Designing a minibinder against a mitochondrial methylase

How can a small protein grip a surface where exposed backbone, greasy side chains and charges lie close together? Covering nonpolar groups is favorable, but polar groups that lose their water need new partners. That is the problem posed by this site on mitochondrial 2-methoxy-6-polyprenyl-1,4-benzoquinol methylase. All structures and binding effects here are computed, not measured.

Target sequence: MFDKVAPRYDLMNTILSLGQADGWREATVAAIDPRPGEHILDLAAGTGTSSKPLQAAGASVVAADLSMGMLIEGRARQPEVSFVNADALNLPFASGSFDCVTISFGLRNIPDTLKALREMRRVTKPGGRLVVCEFSTPTWLPFRRLYRDYLMKALPPLAKLASANPAAYSYLAESIATWPDQAGLANVIGEANWRTVEWKNLSGGIVALHRGWN

Starting binder, 74 residues: MKDLKGLSIEEVIKEAKEYAKEVNPDAKAHVILFYSKKTKKYEAVGIGARLSENPLPTYKDSKDPNKFIEKPLK

Predicted structure:
């Protein structure tokens, strides 16, 4: 019995479209800086679209997701990628296995952020790195309660999602509203003992990239 | 879950089967390996659970330390 690829598919496809059009994918890959021969863990990878450019740079990628349905689809699309069912709170990997652990648009959905970041650190080699890409706090928005409307105006694919799948949009907007801003997330990453945590805003802070070192 | 680092292959196989059951009772277990040039042996770096909809890569004797290998378990 396969896990169903839930309404999450519409949300993921919307995020992938934004990443292409607004350069989020390119910026994330640059922050990862994949090198030939590196071992990279891509968490909450869904069908593995984010893993493609890492493989193209010569890295060996394990794509992990909690959804078995996403992994089945990903194997069909990306036969060269190793797909693993994984819970970020209890990663099924040996300590010190990866040069880089990355997670895009998944961390805000994990109930215990600190525990997940500690597990990511556990499986990262000494001197290895973390790259997080996540929705964050726009730099010029003066009030949070209008964030939903701002997202729809600033990013047309989100308006389309809101019309086609209101429940997925409502979930997205609410999860962002409860998520820490750039400095707050950096502090949580530091509490998990990642070092030299830095961030970069994308699309005026609608998305942020965070990077830390083990 | 027990850290896989330092476990024997028999212990990794046991962990993998327990893990697959926890994920989904219909799932089959597999082990993720790579060849370590340092030890000249295959090392288990991960375990996985999968449903058998698509053919999986067959385990092959690869000594390329840059490639992960999936070894399905019974």
């Amino acid at each position: 019995m396969f896990d169903k690829v839930a309404p999450r598919y519409d949300l993921m496809n919307t995020i992938l479209s934004l990443g292409q059009a607004d350069g989020w994918r390119e910026a994330t890959v640059a922050a990862i800086d994949p090198r030939p021969g590196e071992h990279i863990l891509d968490l909450a990878a869904g069908t593995g679209t984010s893993s493609k450019p890492l493989q193209a740079a010569g890295a060996s990628v394990v794509a992990a997701d909690l959804s078995m349905g996403m992994l089945i689809e990903g194997r069909a699309r990306q036969p060269e990628v190793s797909f693993v069912n994984a819970d970020a709170l209890n990663l099924p990997f040996a300590s010190g296995s990866f040069d880089c652990v990355t997670i895009s648009f998944g961390l805000r959905n994990i109930p215990d952020t600190l525990k997940a970041l500690r597990e990511m650190r556990r499986v990262t080699k000494p001197g290895g790195r973390l790259v997080v890409c996540e929705f964050s706090t726009p730099t010029w928005l003066p009030f949070r309660r209008l964030y939903r409307d701002y997202l729809m105006k600033a990013l047309p694919p989100l308006a389309k999602l809101a019309s086609a799948n209101p429940a997925a949009y409502s979930y997205l907007a609410e999860s962002i509203a409860t998520w820490p801003d750039q400095a707050g997330l950096a502090n949580v990453i530091g509490e998990a003992n990642w070092r030299t945590v830095e961030w970069k805003n994308l699309s005026g802070g609608i998305v942020a990239l965070h990077r830390g070192w083990n | 879950m027990k850290d896989l680092k330092g476990l024997s292959i028999e212990e990794v196989i046991k962990e993998a089967k327990e893990y697959a059951k926890e994920v989904n009772p219909d799932a089959k277990a597999h082990v993720i390996l790579f060849y370590s040039k340092k030890t000249k042996k295959y090392e288990a770096v991960g375990i996985g659970a999968r449903l058998s909809e698509n053919p999986l890569p067959t385990y092959k004797d690869s000594k390329d330390p840059n490639k992960f290998i999936e070894k399905p378990l019974k």

Mutations are always in the binder. Each mutant is compared with the baseline, the best design so far, beginning with the starting binder.

1. Problem: What does H30→F + F34→I + Y59→K do? Solution: It is predicted to boost binding and becomes the baseline. In the first strand, F30 rests against target V84, which histidine only grazed, and I34 keeps the contact with target H39. Loop residue 59 now brushes target P79 and E80. Better nonpolar cover of V84 may help, although binder I32 leaves that residue and binder L51 leaves target I72.

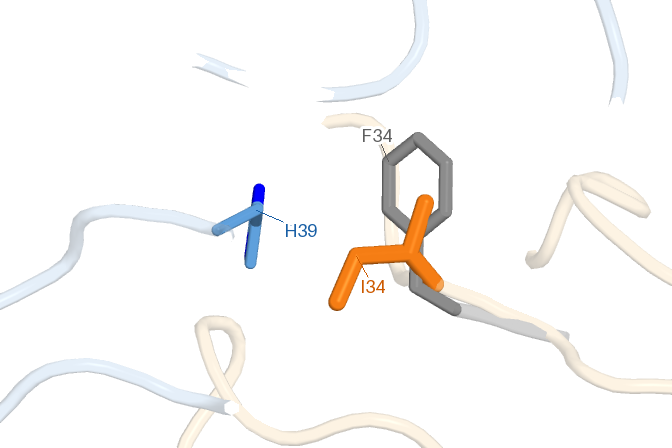
F34→I beside target H39, with the old side chain gray, the new one orange and target residues blue. Each close-up shows one of several predicted models, with close polar atoms joined by dashes; a bond that most other predictions lack is treated as absent in the text.

2. Problem: How does D3→L + A44→E + E70→Q fare? Solution: It is expected to reduce affinity greatly. The mutant cannot be placed reliably, so only the old contacts offer clues. Loop residue D3 hydrogen-bonds to target S95 and forms a salt bridge with target R122, neither possible for a leucine side chain. Strand residues A44 and E70 lie by target A94 and S82, respectively.

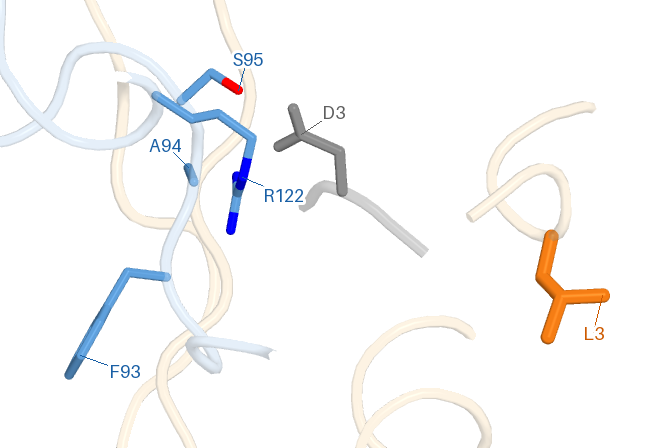
D3→L near target S95 and R122, overlaid on the earlier pose.

3. Problem: What follows from D3→Q + Y19→F? Solution: The pair is predicted to diminish binding sharply. Q3 has no lasting contact. In the first helix, Y19 hydrogen-bonds to the backbone of target N85 and leans on target P92. Phenylalanine lacks the hydroxyl and, in a different binding pose, lies against target F83 and N85. Both lost polar attachments may matter.

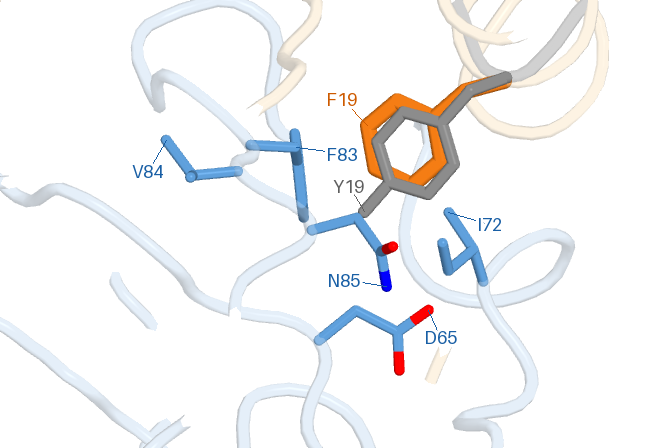
Y19→F near target F83 and N85, with the old binder overlaid on the new pose.

4. Problem: What about K5→E + F30→L + I47→L? Solution: This is predicted to be very harmful, and its placement is uncertain. In the baseline, loop residue K5 skims target A94 and S95, F30 covers target V84, and second-strand I47 pairs its backbone with target P92. Charge reversal or altered nonpolar shape could be responsible.

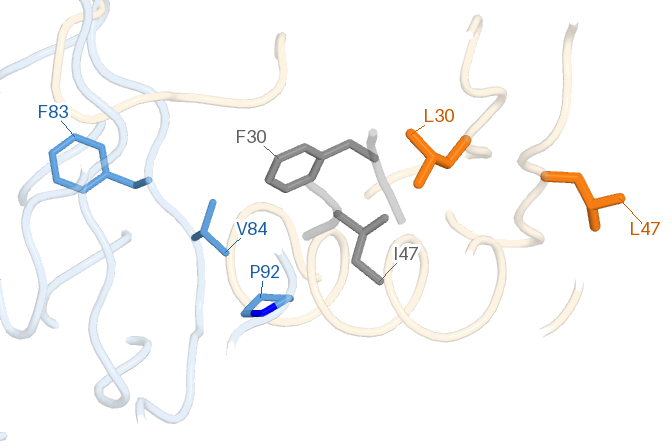
F30→L and I47→L near target V84 and P92, overlaid on the earlier pose.

5. Problem: How does L4→A + Y19→F compare? Solution: It is expected to reduce affinity severely. No trustworthy complex emerges. Loop residue L4 nestles against target F93 and A94, so alanine probably leaves a gap, while the Y19 hydroxyl again disappears.

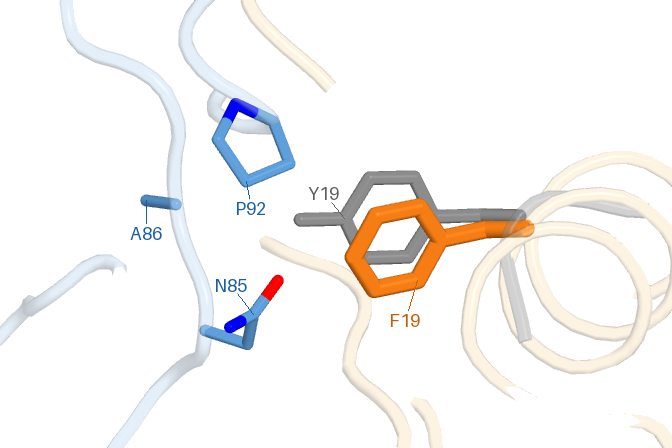
Y19→F near target N85 and P92, overlaid on the earlier pose.

6. Problem: What results from Y19→R + R50→M + K67→L? Solution: The mutant is predicted to diminish binding greatly, with no dependable pose. Methionine removes a like-charge encounter between strand residue R50 and target R75, and loop residue K67 only grazed target S60. Losing the Y19 ring and hydroxyl may outweigh any electrostatic relief.

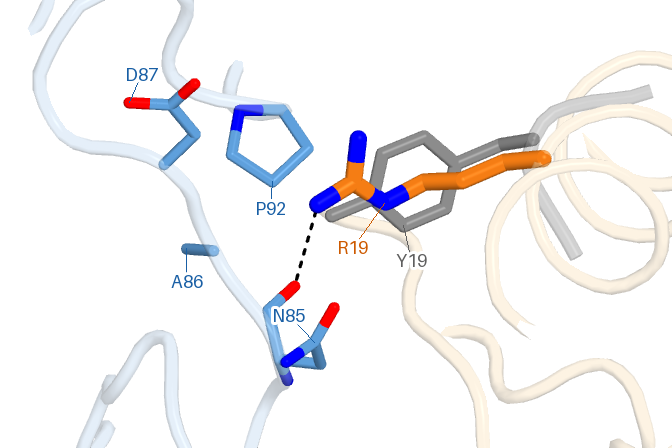
Y19→R near target N85, D87 and P92.

7. Problem: What is the effect of N54→Y + K67→V + E70→N? Solution: It is predicted to be very harmful, leaving the binding arrangement unresolved. Loop residue N54 sits against target R75, where tyrosine may crowd. Asparagine may be too short to keep E70's hydrogen bond to target S82. K67 has little contact to lose.

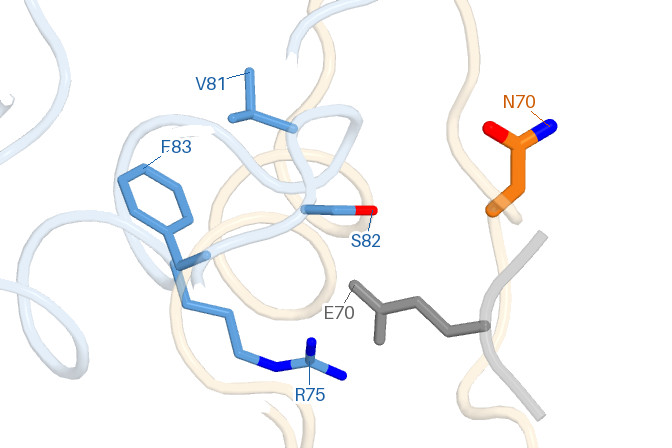
E70→N near target R75 and S82, overlaid on the earlier pose.

8. Problem: How does S8→T + E18→K + E53→K perform? Solution: It is expected to enhance affinity and becomes the baseline. Neither loop positions 8 and 53 nor helix position 18 touches the target consistently, before or after. The contacts do not explain the gain.

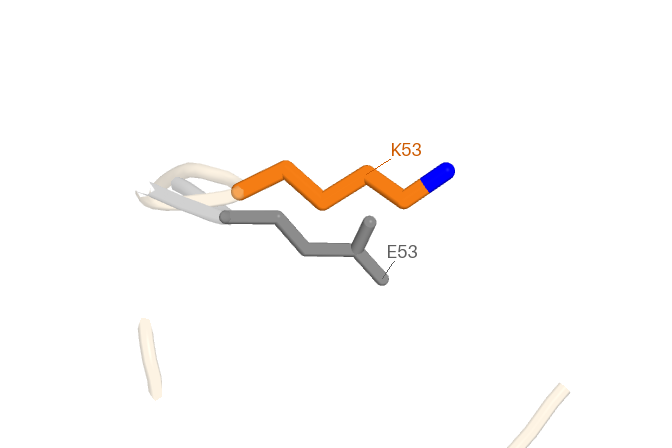
E53→K, with no target residue close enough to draw.

9. Problem: What happens with Y19→L + I47→V + E70→Q? Solution: The combination is predicted to diminish binding steeply. L19 loses the bond to target N85 and hardly reaches target P92, while V47 retains its backbone bond. Q70 still touches target S82 but loses the hydrogen bond, along with the salt bridge E70 makes to target R75 in this baseline. Binder I32 also leaves target V62. The polar losses are plausible causes.

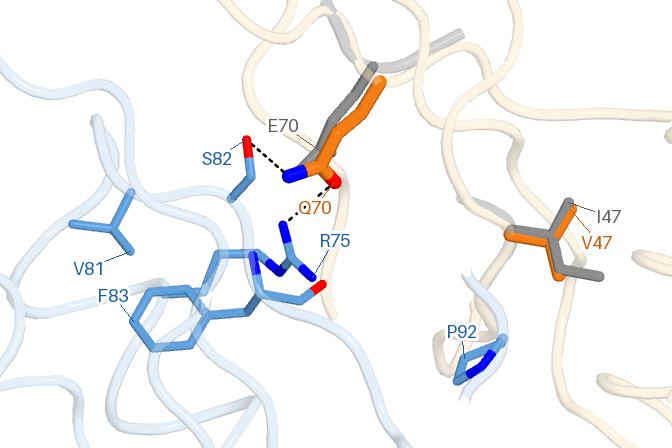
E70→Q and I47→V near target R75, S82 and P92.

10. Problem: And K5→S + Y19→F? Solution: Together they are predicted to be highly harmful. The binder shifts, S5 loses lysine's faint contacts, and F19 touches target N85 without hydrogen-bonding. Every mutant containing Y19→F fares badly, implicating the hydroxyl, though it is never removed alone.

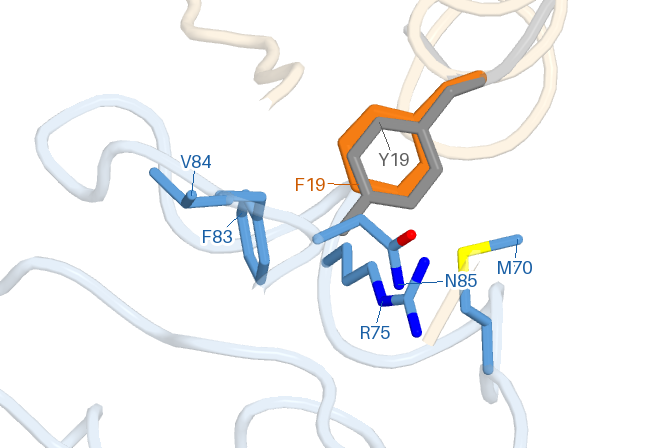
Y19→F near target V84 and N85, with the old binder overlaid on the new pose.

11. Problem: What does V23→K + I47→L bring? Solution: It is expected to reduce affinity. Yet helix residue 23 goes from grazing target N85 to hydrogen-bonding with it, and L47 keeps its backbone bond while pressing against target P92. These contacts leave the loss unexplained, though stripping water from lysine could cost more than its bond returns.

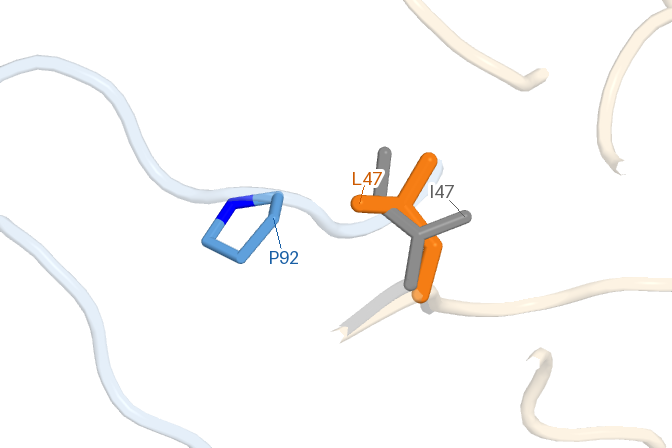
I47→L beside target P92.

12. Problem: How does M1→Y + I47→W turn out? Solution: It is predicted to diminish binding drastically, and no convincing pose is found. Terminal M1 and strand residue I47 both adjoin target P92. Bulky aromatic rings may not fit there.

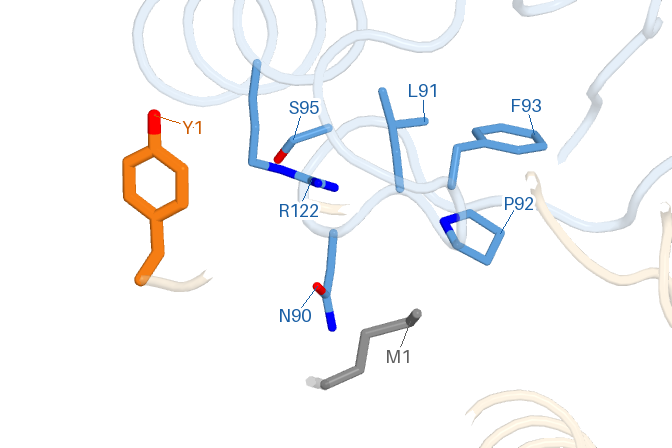
M1→Y near target P92 and F93, overlaid on the earlier pose.

13. Problem: What comes of D3→S + L4→V + L56→W? Solution: The set is expected to reduce affinity greatly. Its structure with the target is uncertain. Serine cannot make D3's salt bridge to target R122, valine has less reach toward target F93, and tryptophan adds bulk in a loop beside target R75. Any of these could contribute.

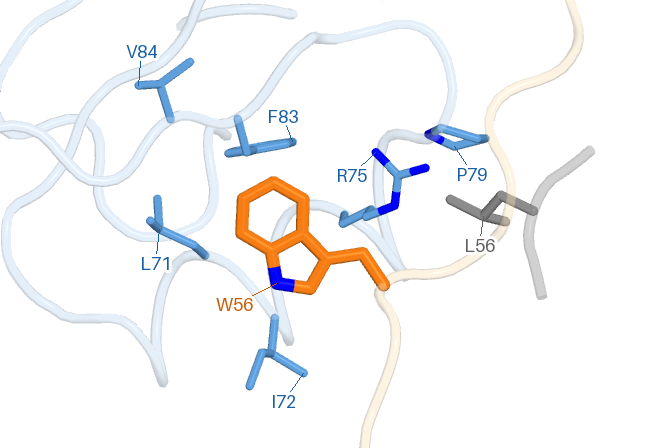
L56→W near target I72, R75 and P79, overlaid on the earlier pose.

14. Problem: Where does D3→E + I47→S + E70→I lead? Solution: It is predicted to be very harmful, with no reliable docking. Glutamate keeps D3's charge but may overshoot target S95. Serine could destabilize the strand beside target P92, and isoleucine cannot reproduce E70's polar bonds to target S82 and R75.

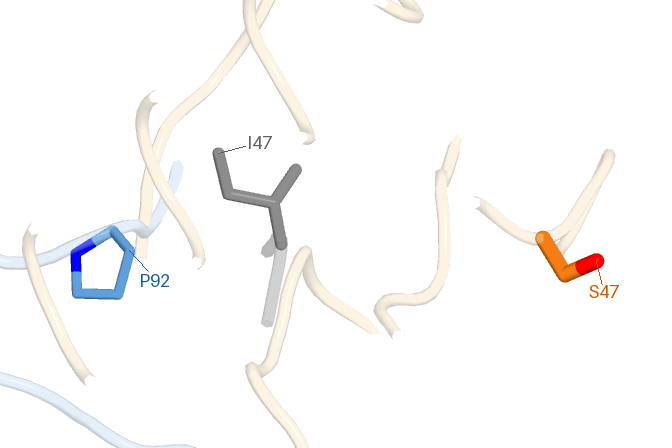
I47→S beside target P92, overlaid on the earlier pose.

15. Problem: What does G46→A + L56→P change? Solution: It is predicted to diminish binding sharply, and the pose becomes doubtful. G46 lies by target P92 and F93, between binder V45 and I47, which both bond to target backbone. Even a methyl group might disturb that pairing. Alternatively, proline may distort the loop near target R75.

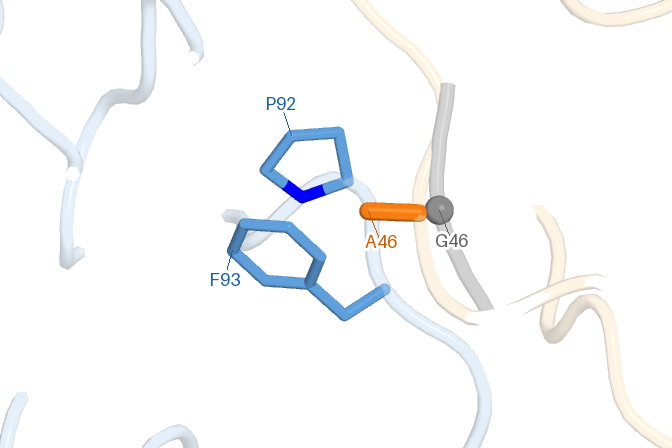
G46→A near target P92 and F93, overlaid on the earlier pose.

16. Problem: How does M1→K + A49→V + N66→S do? Solution: This mutant is predicted to be harmful. K1 gives up target P92 and merely brushes target N90. Strand residue V49 sits more snugly against target M68, and loop residue S66 preserves the contact with target G37 and the backbone bonds to target H39 and S60. Binder F30 leaves target V84. Lost nonpolar cover may account for the decline.

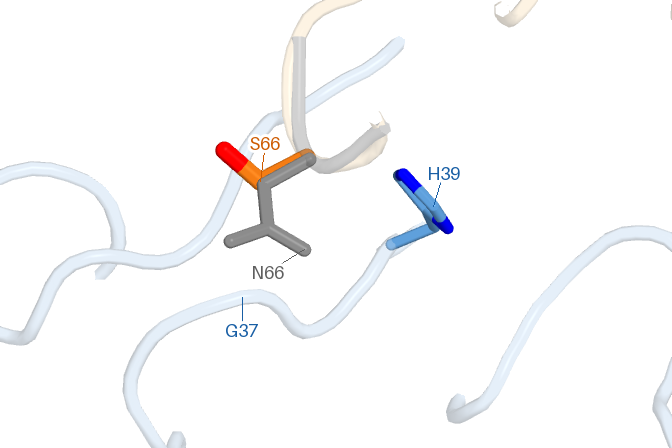
N66→S near target G37 and H39.

17. Problem: What is the outcome of R50→Y + K71→I? Solution: It is expected to enhance affinity and becomes the baseline. Y50 only skims target R75 but removes a positive charge beside it, while strand position 71 stays out of contact. Binder A49 gains a backbone hydrogen bond to R75, and binder P57 settles against R75 and target P79. Binder F30 and I32 lose target V84 and V62, respectively. Relieved repulsion is a plausible explanation, though the mutations are not separated.

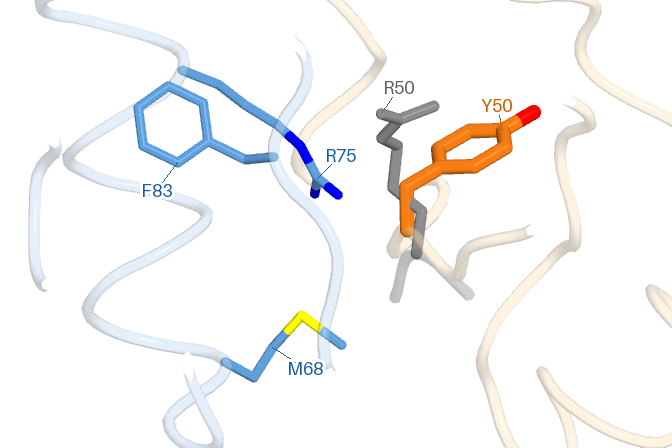
R50→Y near target M68, R75 and F83.

The best design carries the mutations of mutants 1, 8 and 17. It has a confidently modelled interface and is predicted to bind far better than the start.

Final binder: MKDLKGLTIEEVIKEAKKYAKEVNPDAKAFVILIYSKKTKKYEAVGIGAYLSKNPLPTKKDSKDPNKFIEIPLK

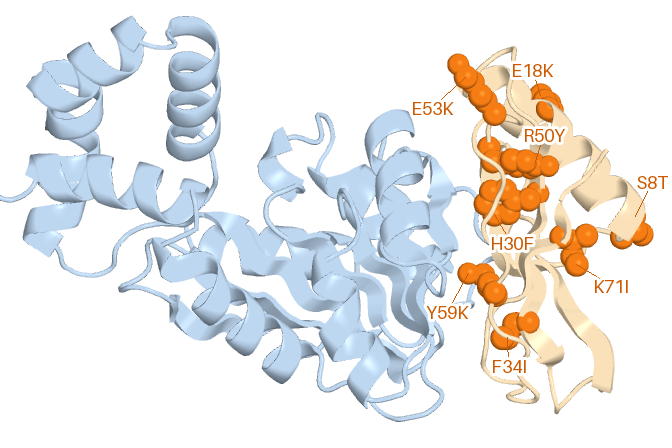
The final complex, with the target pale blue, the binder pale orange and side chains differing from the start as orange spheres.

What does this target want? Every mutant combines mutations, so preferences at single positions remain inferences. The predictions favor a binder strand whose V45 and I47 bond to target A94 and P92 through the backbone, with glycine between them. They favor aspartate at binder position 3 for target S95 and R122, tyrosine at 19 for target N85 and P92, and glutamate at 70 for target S82. Nonpolar binder residues M1 and L4 cover target P92 to A94, while I34 meets target H39 and F68 lies across target S60 to V62.

Near target R75, the predictions favor an uncharged residue at binder position 50. They argue against removing the Y19 hydroxyl, replacing D3 or E70, shortening L4, or crowding target P92 with large rings.